# Tuning a helical minibinder against a yippee-like protein

The starting design was an 83-residue minibinder with three helices, modelled against Protein yippee-like from flowering plants (Mesangiospermae). All structures and binding effects described here were computed, and none is an experimental finding.

Target sequence: MGRLFVITLDGSVYSCKHCQTHLALLDDIISKSFHCRHGKAYLFDRVVNITVGEKEERLMMTGMHTVVDIFCVGCGSIVGWKYEAAHEKTQKYKEGKFILERFKVLGPDGSNYLLHHTSIRFLKCWLLEALP

Starting design: DEELERDIRRWLRRLRSFKRRAIRLFRKYSRGGGELSNRQWEALMKEMQELGQINEMEELMAEEEKLNARLREQRRRRRREQQ

Computed backbone of the complex, before any changes:
């Protein structure tokens, strides 16, 4: 088995929780106001060291989207998704962008996301995501 | 699948109605601004809870999960039929 090609990022890095492969830079965050079923999610302009799954239509609390899941090349763990298309006009700014689920990654200081999901926390994030 | 498409359209209508009502309340407490203080957030969440909107959101999320499972199954069936 040959080695996987892995990019090393320089700066404040988000990394895979399981194998610490670099995934994204803090400077590439577009928004921290996204939320998934299991906690916070961050929208990034660029994510590296991933493979992608097959396209699928997925309902989200912001409408129908076409997405691909994204997986860490180091360990194969799912870390989020990439938006291929947004069906709602107000959501098209997401197209081509990536979600990393905060629960799946380590922050630049090695911090872990340990807080459990609550409906109120989700609603606050969802309102900010849904605003034009 | 006609039933799935109908259920998705109904869910999207409910989601749009919920979104409109939630944004209206957000604007009420923000006084037309884009930000809320901690006190304003508390007041907004209290009213949404009193109106049953927290429960409504949870119901929308539960149905979203069920619909997404049905969408994945439909996709698997279509791929099998293409072969």
């Amino acid at each position: 088995m040959g080695r996987l090609f892995v990019i090393t990022l320089d700066g404040s890095v988000y990394s895979c929780k399981h194998c610490q492969t670099h995934l994204a830079l803090l400077d590439d965050i577009i928004s921290k106001s996204f939320h998934c079923r299991h906690g916070k999610a961050y929208l990034f302009d660029r994510v590296v060291n991933i493979t992608v799954g097959e396209k699928e239509e997925r309902l989200m609390m912001t409408g129908m989207h076409t997405v691909v899941d994204i997986f860490c090349v180091g360990c194969g763990s799912i870390v989020g998704w990439k938006y291929e298309a947004a069906h709602e006009k107000t959501q098209k700014y997401k197209e081509g962008k990536f979600i990393l689920e905060r629960f799946k990654v380590l922050g630049p200081d090695g911090s872990n996301y340990l807080l459990h999901h609550t409906s109120i926390r989700f609603l606050k994030c969802w309102l900010l995501e849904a605003l034009p | 699948d006609e039933e799935l498409e109908r259920d998705i359209r109904r869910w999207l209508r409910r989601l749009r109605s919920f979104k409109r009502r939630a944004i209206r309340l957000f604007r009420k407490y923000s006084r037309g601004g884009g930000e809320l203080s901690n006190r304003q957030w508390e007041a907004l969440m209290k009213e949404m809870q009193e109106l049953g909107q927290i429960n409504e959101m949870e119901e929308l999320m539960a149905e979203e999960e069920k619909l997404n499972a049905r969408l994945r199954e439909q996709r698997r069936r279509r791929r099998r039929e293409q072969q």

The binder covered two hydrophobic patches. Its first and third helices gathered around target Leu59 and Met61, on a strand and the loop after it, while all three met a target helix bearing Phe122, Leu123 and Trp126. Binder Glu64 and Asn68 hydrogen-bonded to the target backbone, and binder arginines formed salt bridges with target Glu54, Glu56 and Glu88.

In each round, a script made substitutions in the working design, the best one so far.

## Round 1: Arg27→Tyr/Leu44→Trp/Leu60→Lys

These substitutions gave a poorer predicted binder than the start and were dropped. The new rings in the first and second helices added packing, Tyr27 against target Leu131 and Trp44 against target Leu123 and Leu127. However, binder Met45 and Met48 lost target Leu123, and Lys60 in the third helix only grazed target Met61, where leucine had packed. Crowding by tryptophan or a charge beside a hydrophobic patch may have been responsible.

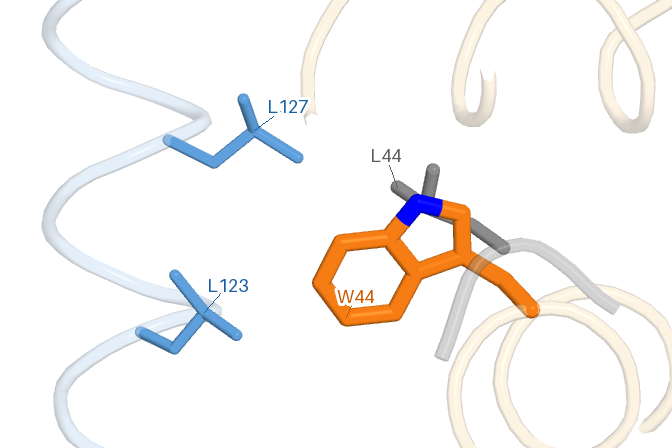
Leu44→Trp, with the old side chain in gray, the new one in orange, and target Leu123 and Leu127 in blue. Here and below, any dashes link polar atoms that lie close in one sampled model; the text follows the consensus of the predictions, so the two can differ.

## Round 2: Leu71→Met

Leu71→Met produced a better predicted binder, which became the working design. In the third helix, leucine had scarcely reached target Glu57, Leu59 and Met64, whereas methionine packed against them. Its longer, flexible side chain probably closed a gap, outweighing losses such as the contact between binder Ile8 and target Met64.

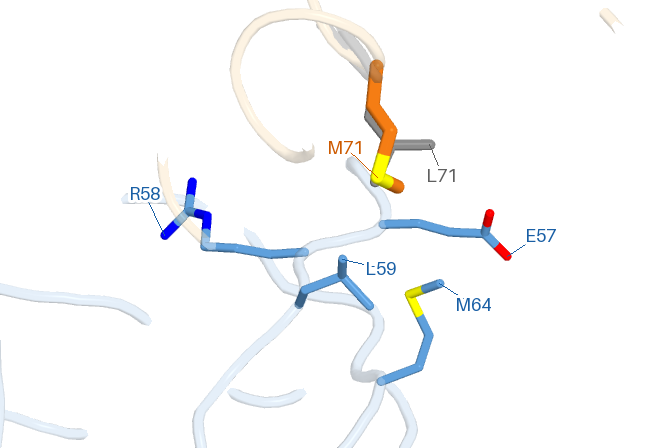
Leu71→Met beside target Glu57, Arg58, Leu59 and Met64.

## Round 3: Phe26→Thr/Met45→Phe/Glu64→Gln

This variant was a poorer predicted binder and was set aside. Thr26 lost phenylalanine's contact with target Leu131, and position 45 exchanged target Ile120 for Ser119. Binder Glu64 had paired with target Arg37 and hydrogen-bonded to the backbone of target Met60 and Met61; glutamine bonded to the backbone of target Leu59 instead. Either lost packing or lost charge could have mattered.

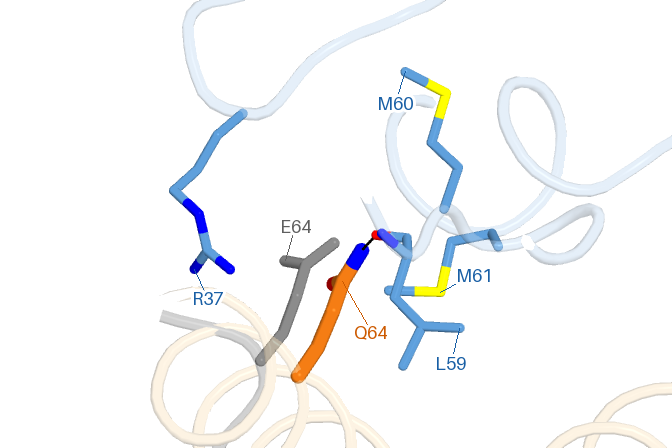
Glu64→Gln with target Arg37, Leu59, Met60 and Met61.

## Round 4: Gln49→Lys/Met57→Phe

The pair made a better predicted binder, and both substitutions were carried forward. Position 49 in the second helix had no lasting target contact before or after. In the third helix, Phe57 gave up methionine's contact with target Ser119, kept target Phe122 and Leu123, and added target Met61 and Trp126. A ring bridging both hydrophobic patches was a plausible explanation, although it was not introduced alone.

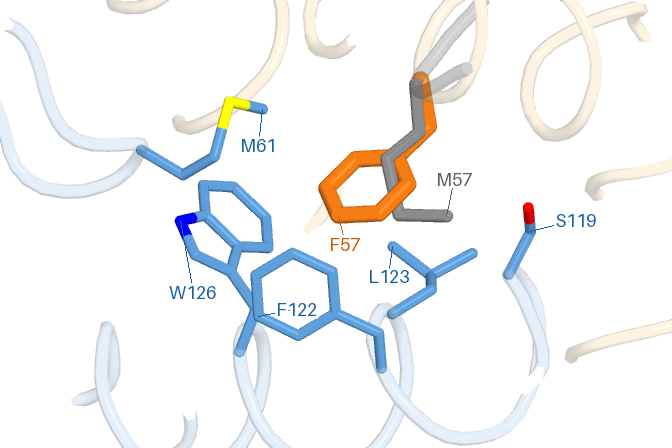
Met57→Phe among target Met61, Ser119, Phe122, Leu123 and Trp126.

## Round 5: Leu15→Met/Glu58→Ser/Arg79→Phe

A poorer predicted binder resulted, so the working design stood. Met15 in the first helix added target Trp126 to its contacts. In the third, however, the short Ser58 lost the hydrogen bond to target Ser119, and Phe79 lost the salt bridge to target Glu54. These polar losses may have outweighed the extra packing.

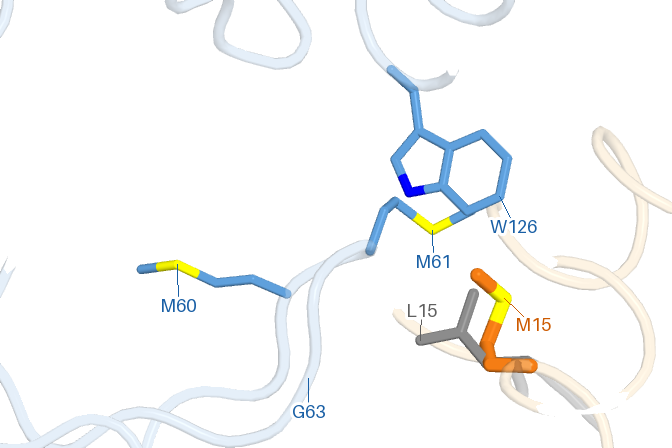
Leu15→Met near target Met60, Met61, Gly63 and Trp126.

## Round 6: Phe57→Asp

Phe57→Asp gave a far poorer predicted binder and was discarded. Aspartate still touched target Phe122 and Leu123 but no longer reached target Met61 or Trp126. Besides breaking that bridge, it probably paid heavily for moving a carboxylate out of water into nonpolar surroundings.

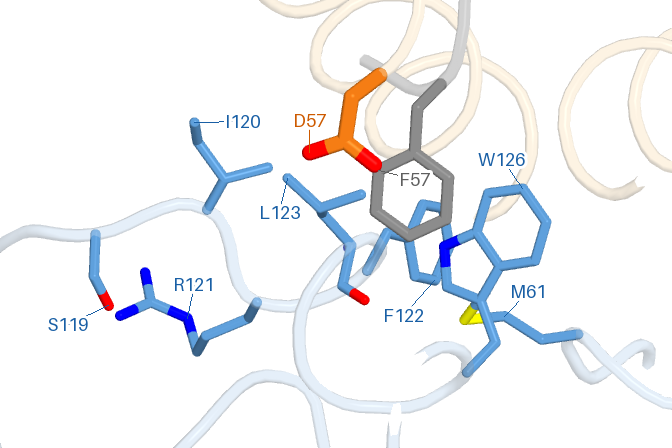
Phe57→Asp with nearby target residues, including Met61, Phe122, Leu123 and Trp126.

## Round 7: Leu36→Met/Leu60→Val/Gln74→Ser

Together these yielded a better predicted binder, the new working design. Position 36 in a loop and position 74 in the third helix had no persistent target contact before or after, and Val60 rested on target Met61 as leucine had. Binder Leu15 gained target Trp126 while other first-helix contacts disappeared. The contacts did not clearly explain the gain.

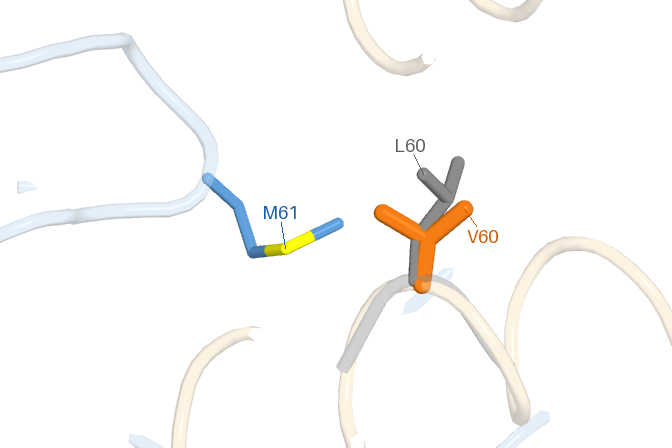
Leu60→Val next to target Met61.

## Round 8: Ile54→Leu/Asn68→Val

This pair of third-helix substitutions made a far poorer predicted binder and was not kept. Ile54 had packed against target Ile120, and Asn68 had hydrogen-bonded to the backbone of target Leu59. The variant could not be placed reliably on the target, leaving its contacts unknown. Valine's side chain cannot form that hydrogen bond, a possible cause, though the change at position 54 could also have contributed.

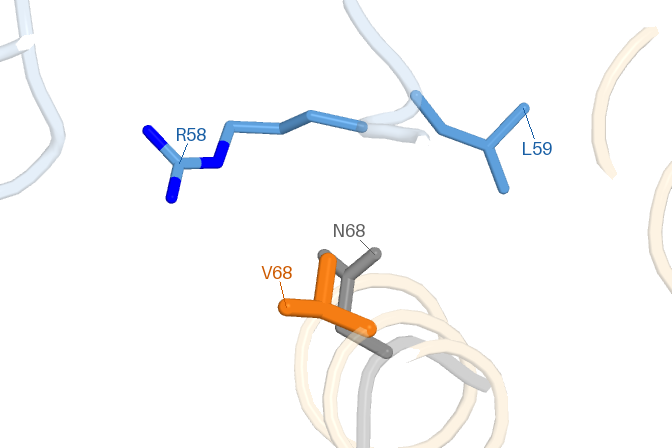
Asn68→Val with target Arg58 and Leu59.

## Round 9: Phe18→Asn/Glu81→Arg

The result was a comparable predicted binder, and the working design stayed. Asn18 in the first helix only brushed target Trp126, where phenylalanine had packed, and position 81 held no regular contact either way. A new salt bridge from binder Lys19 to target Glu129 may have compensated, or the ring may have contributed little.

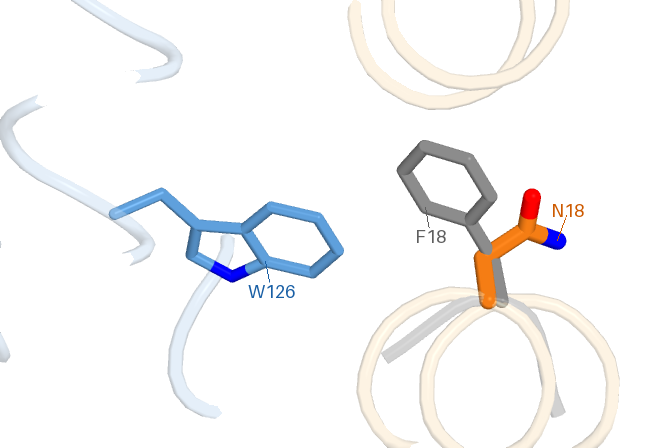
Phe18→Asn beside target Trp126.

## Round 10: Phe57→Glu/Glu65→Asp

These substitutions produced a far poorer predicted binder and were dropped. Glu57 retained target Leu123 but lost target Met61, Phe122 and Trp126, while Asp65, farther along the same helix, gained a salt bridge to target Arg37. As in round 6, an acid at position 57 appeared ill suited to its hydrophobic neighbours.

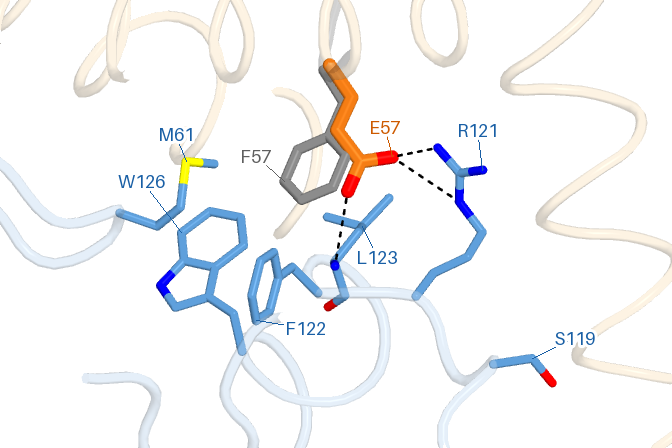
Phe57→Glu amid target residues including Met61, Phe122, Leu123 and Trp126.

## Round 11: Trp11→Val/Arg79→Lys

The variant was a far poorer predicted binder and was not retained. Trp11 in the first helix had spanned target Leu59 and Met61, but valine reached only the leucine. Lys79 preserved the salt bridge to target Glu54 without arginine's packing. Losing the broad indole ring seemed the likelier cause, though the substitutions were not separated.

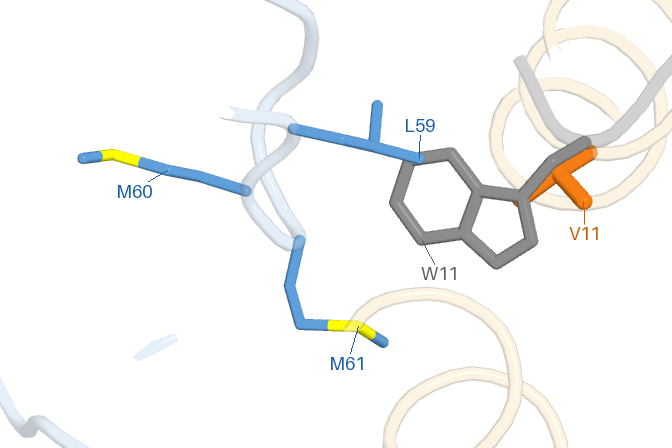
Trp11→Val near target Leu59, Met60 and Met61.

## Round 12: Leu12→Tyr/Ala22→Val

This first-helix pair gave a poorer predicted binder, leaving the working design in place. Tyr12 kept leucine's contact with target Leu59 and added hydrogen bonds to the backbone of target Met60, Gly63 and Met64, while Val22 settled against target Leu127. Elsewhere, binder Arg16 lost its salt bridge to target Glu88, and binder Met45 lost target Leu123. The added bulk may have disturbed the wider fit.

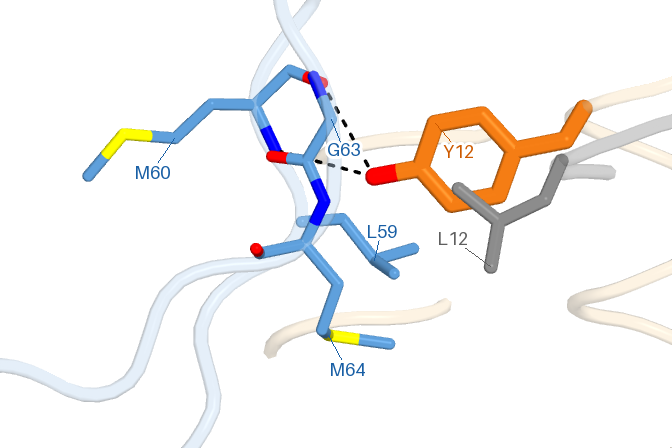
Leu12→Tyr with target Leu59, Met60, Gly63 and Met64.

## Round 13: Arg24→Ala/Asn38→Gly

An essentially equivalent predicted binder emerged and was not adopted. Neither position, in the first and second helices respectively, engaged the target consistently before or after, which probably explained the indifference.

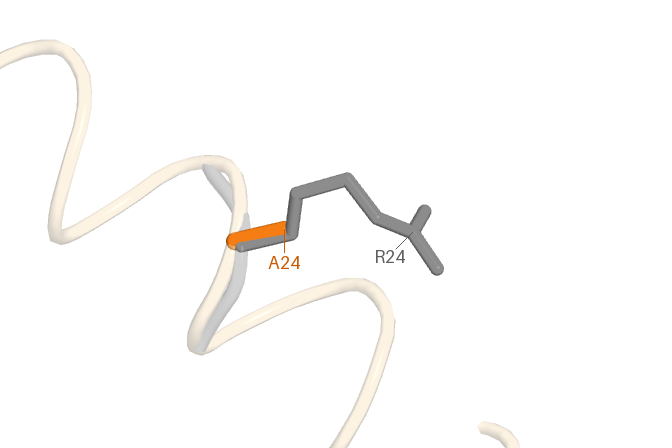
Arg24→Ala, with no target residue near enough to draw.

## Round 14: Glu59→Gln/Glu81→Arg

This variant was a similar predicted binder, so nothing was carried forward. Both third-helix positions lacked stable target contacts with either side chain, suggesting that their negative charges mattered little to the interface.

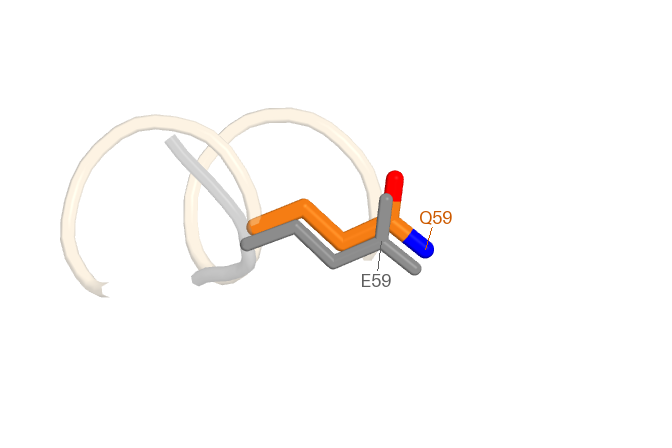
Glu59→Gln, with no target residue within drawing range.

## Round 15: Glu58→Lys/Asn68→Ser/Arg75→Lys

The combination made a far poorer predicted binder and was rejected. Lys58 lost the hydrogen bond to target Ser119, and Ser68 lost the one to the backbone of target Leu59. Lys75 still paired with target Glu56 but no longer packed against it. Binder Glu64 also lost its bond to the backbone of target Met61, so weakened hydrogen bonding along the third helix was a reasonable explanation.

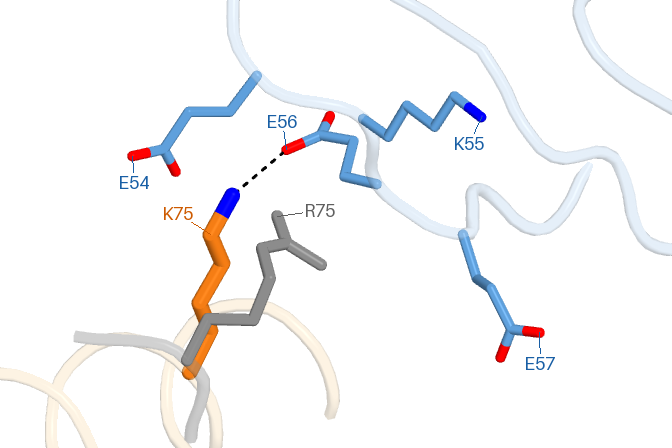
Arg75→Lys alongside target Glu54, Lys55, Glu56 and Glu57.

## Round 16: Phe18→Asn/Arg27→His/Glu81→Arg

These gave a predicted binder on a par with the working design, which was retained. The contacts changed as in round 9, with Asn18 largely releasing target Trp126. Binder position 27 held no lasting target contact as arginine or histidine, and its substitution apparently added nothing.

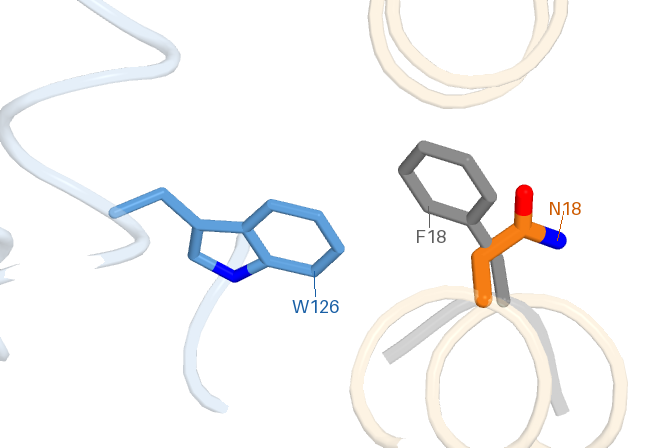
Phe18→Asn shown with target Trp126.

## Round 17: Gly33→Ser

Gly33→Ser left a comparable predicted binder and was not kept. Neither residue at this loop position engaged the target steadily, and a salt bridge gained between binder Glu65 and target Arg37 brought no evident benefit.

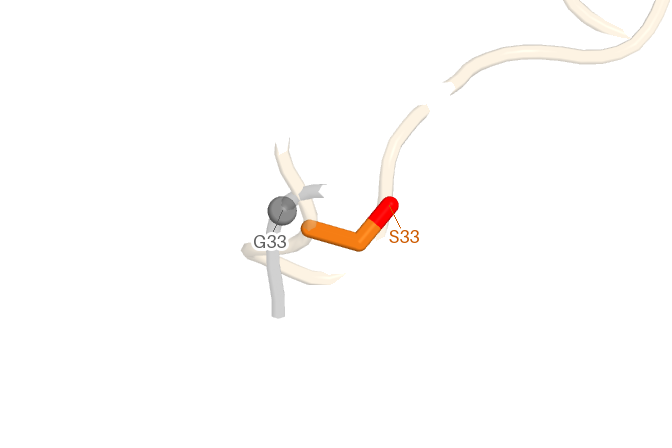
Gly33→Ser, with no target residue close enough to show.

## The resulting design

The best design came from round 7 and carried Leu36→Met/Gln49→Lys/Met57→Phe/Leu60→Val/Leu71→Met/Gln74→Ser. It was a far better predicted binder than the start, with a confidently modelled interface.

Final sequence: DEELERDIRRWLRRLRSFKRRAIRLFRKYSRGGGEMSNRQWEALMKEMKELGQINEFEEVMAEEEKLNARMRESRRRRRREQQ

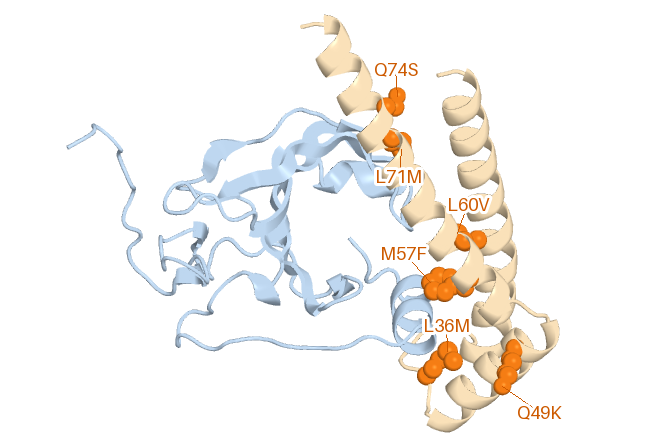
The final complex, with the target in pale blue, the binder in pale orange, and side chains that differ from the start as orange spheres.

## What this target wants from a binder

The predictions favored nonpolar side chains with enough reach to cover the target's hydrophobic patches. Single substitutions gave the clearest evidence: binder Phe57 linked target Met61 to Phe122, Leu123 and Trp126, and binder Met71 fitted against target Leu59 and Met64 better than leucine did. Combined substitutions also pointed to a large aromatic at binder position 11 and a compact hydrophobic residue at 60.

Around this core, the predictions favored keeping binder Glu64 and Asn68 for hydrogen bonds to the target backbone, Glu58 for target Ser119, and Arg75 and Arg79 for target Glu56 and Glu54. Each was changed only alongside other positions, so their individual importance remained uncertain. Binder positions 18, 24, 33, 38, 59 and 81 tolerated the substitutions tried.

The predictions argued against an acid at binder position 57 and, less directly, against shrinking Trp11, replacing Asn68, or putting lysine at 60. Bulky rings at binder positions 12 and 44 also warranted caution, since the poorer predicted binders that carried them gained local contacts while losing established ones elsewhere.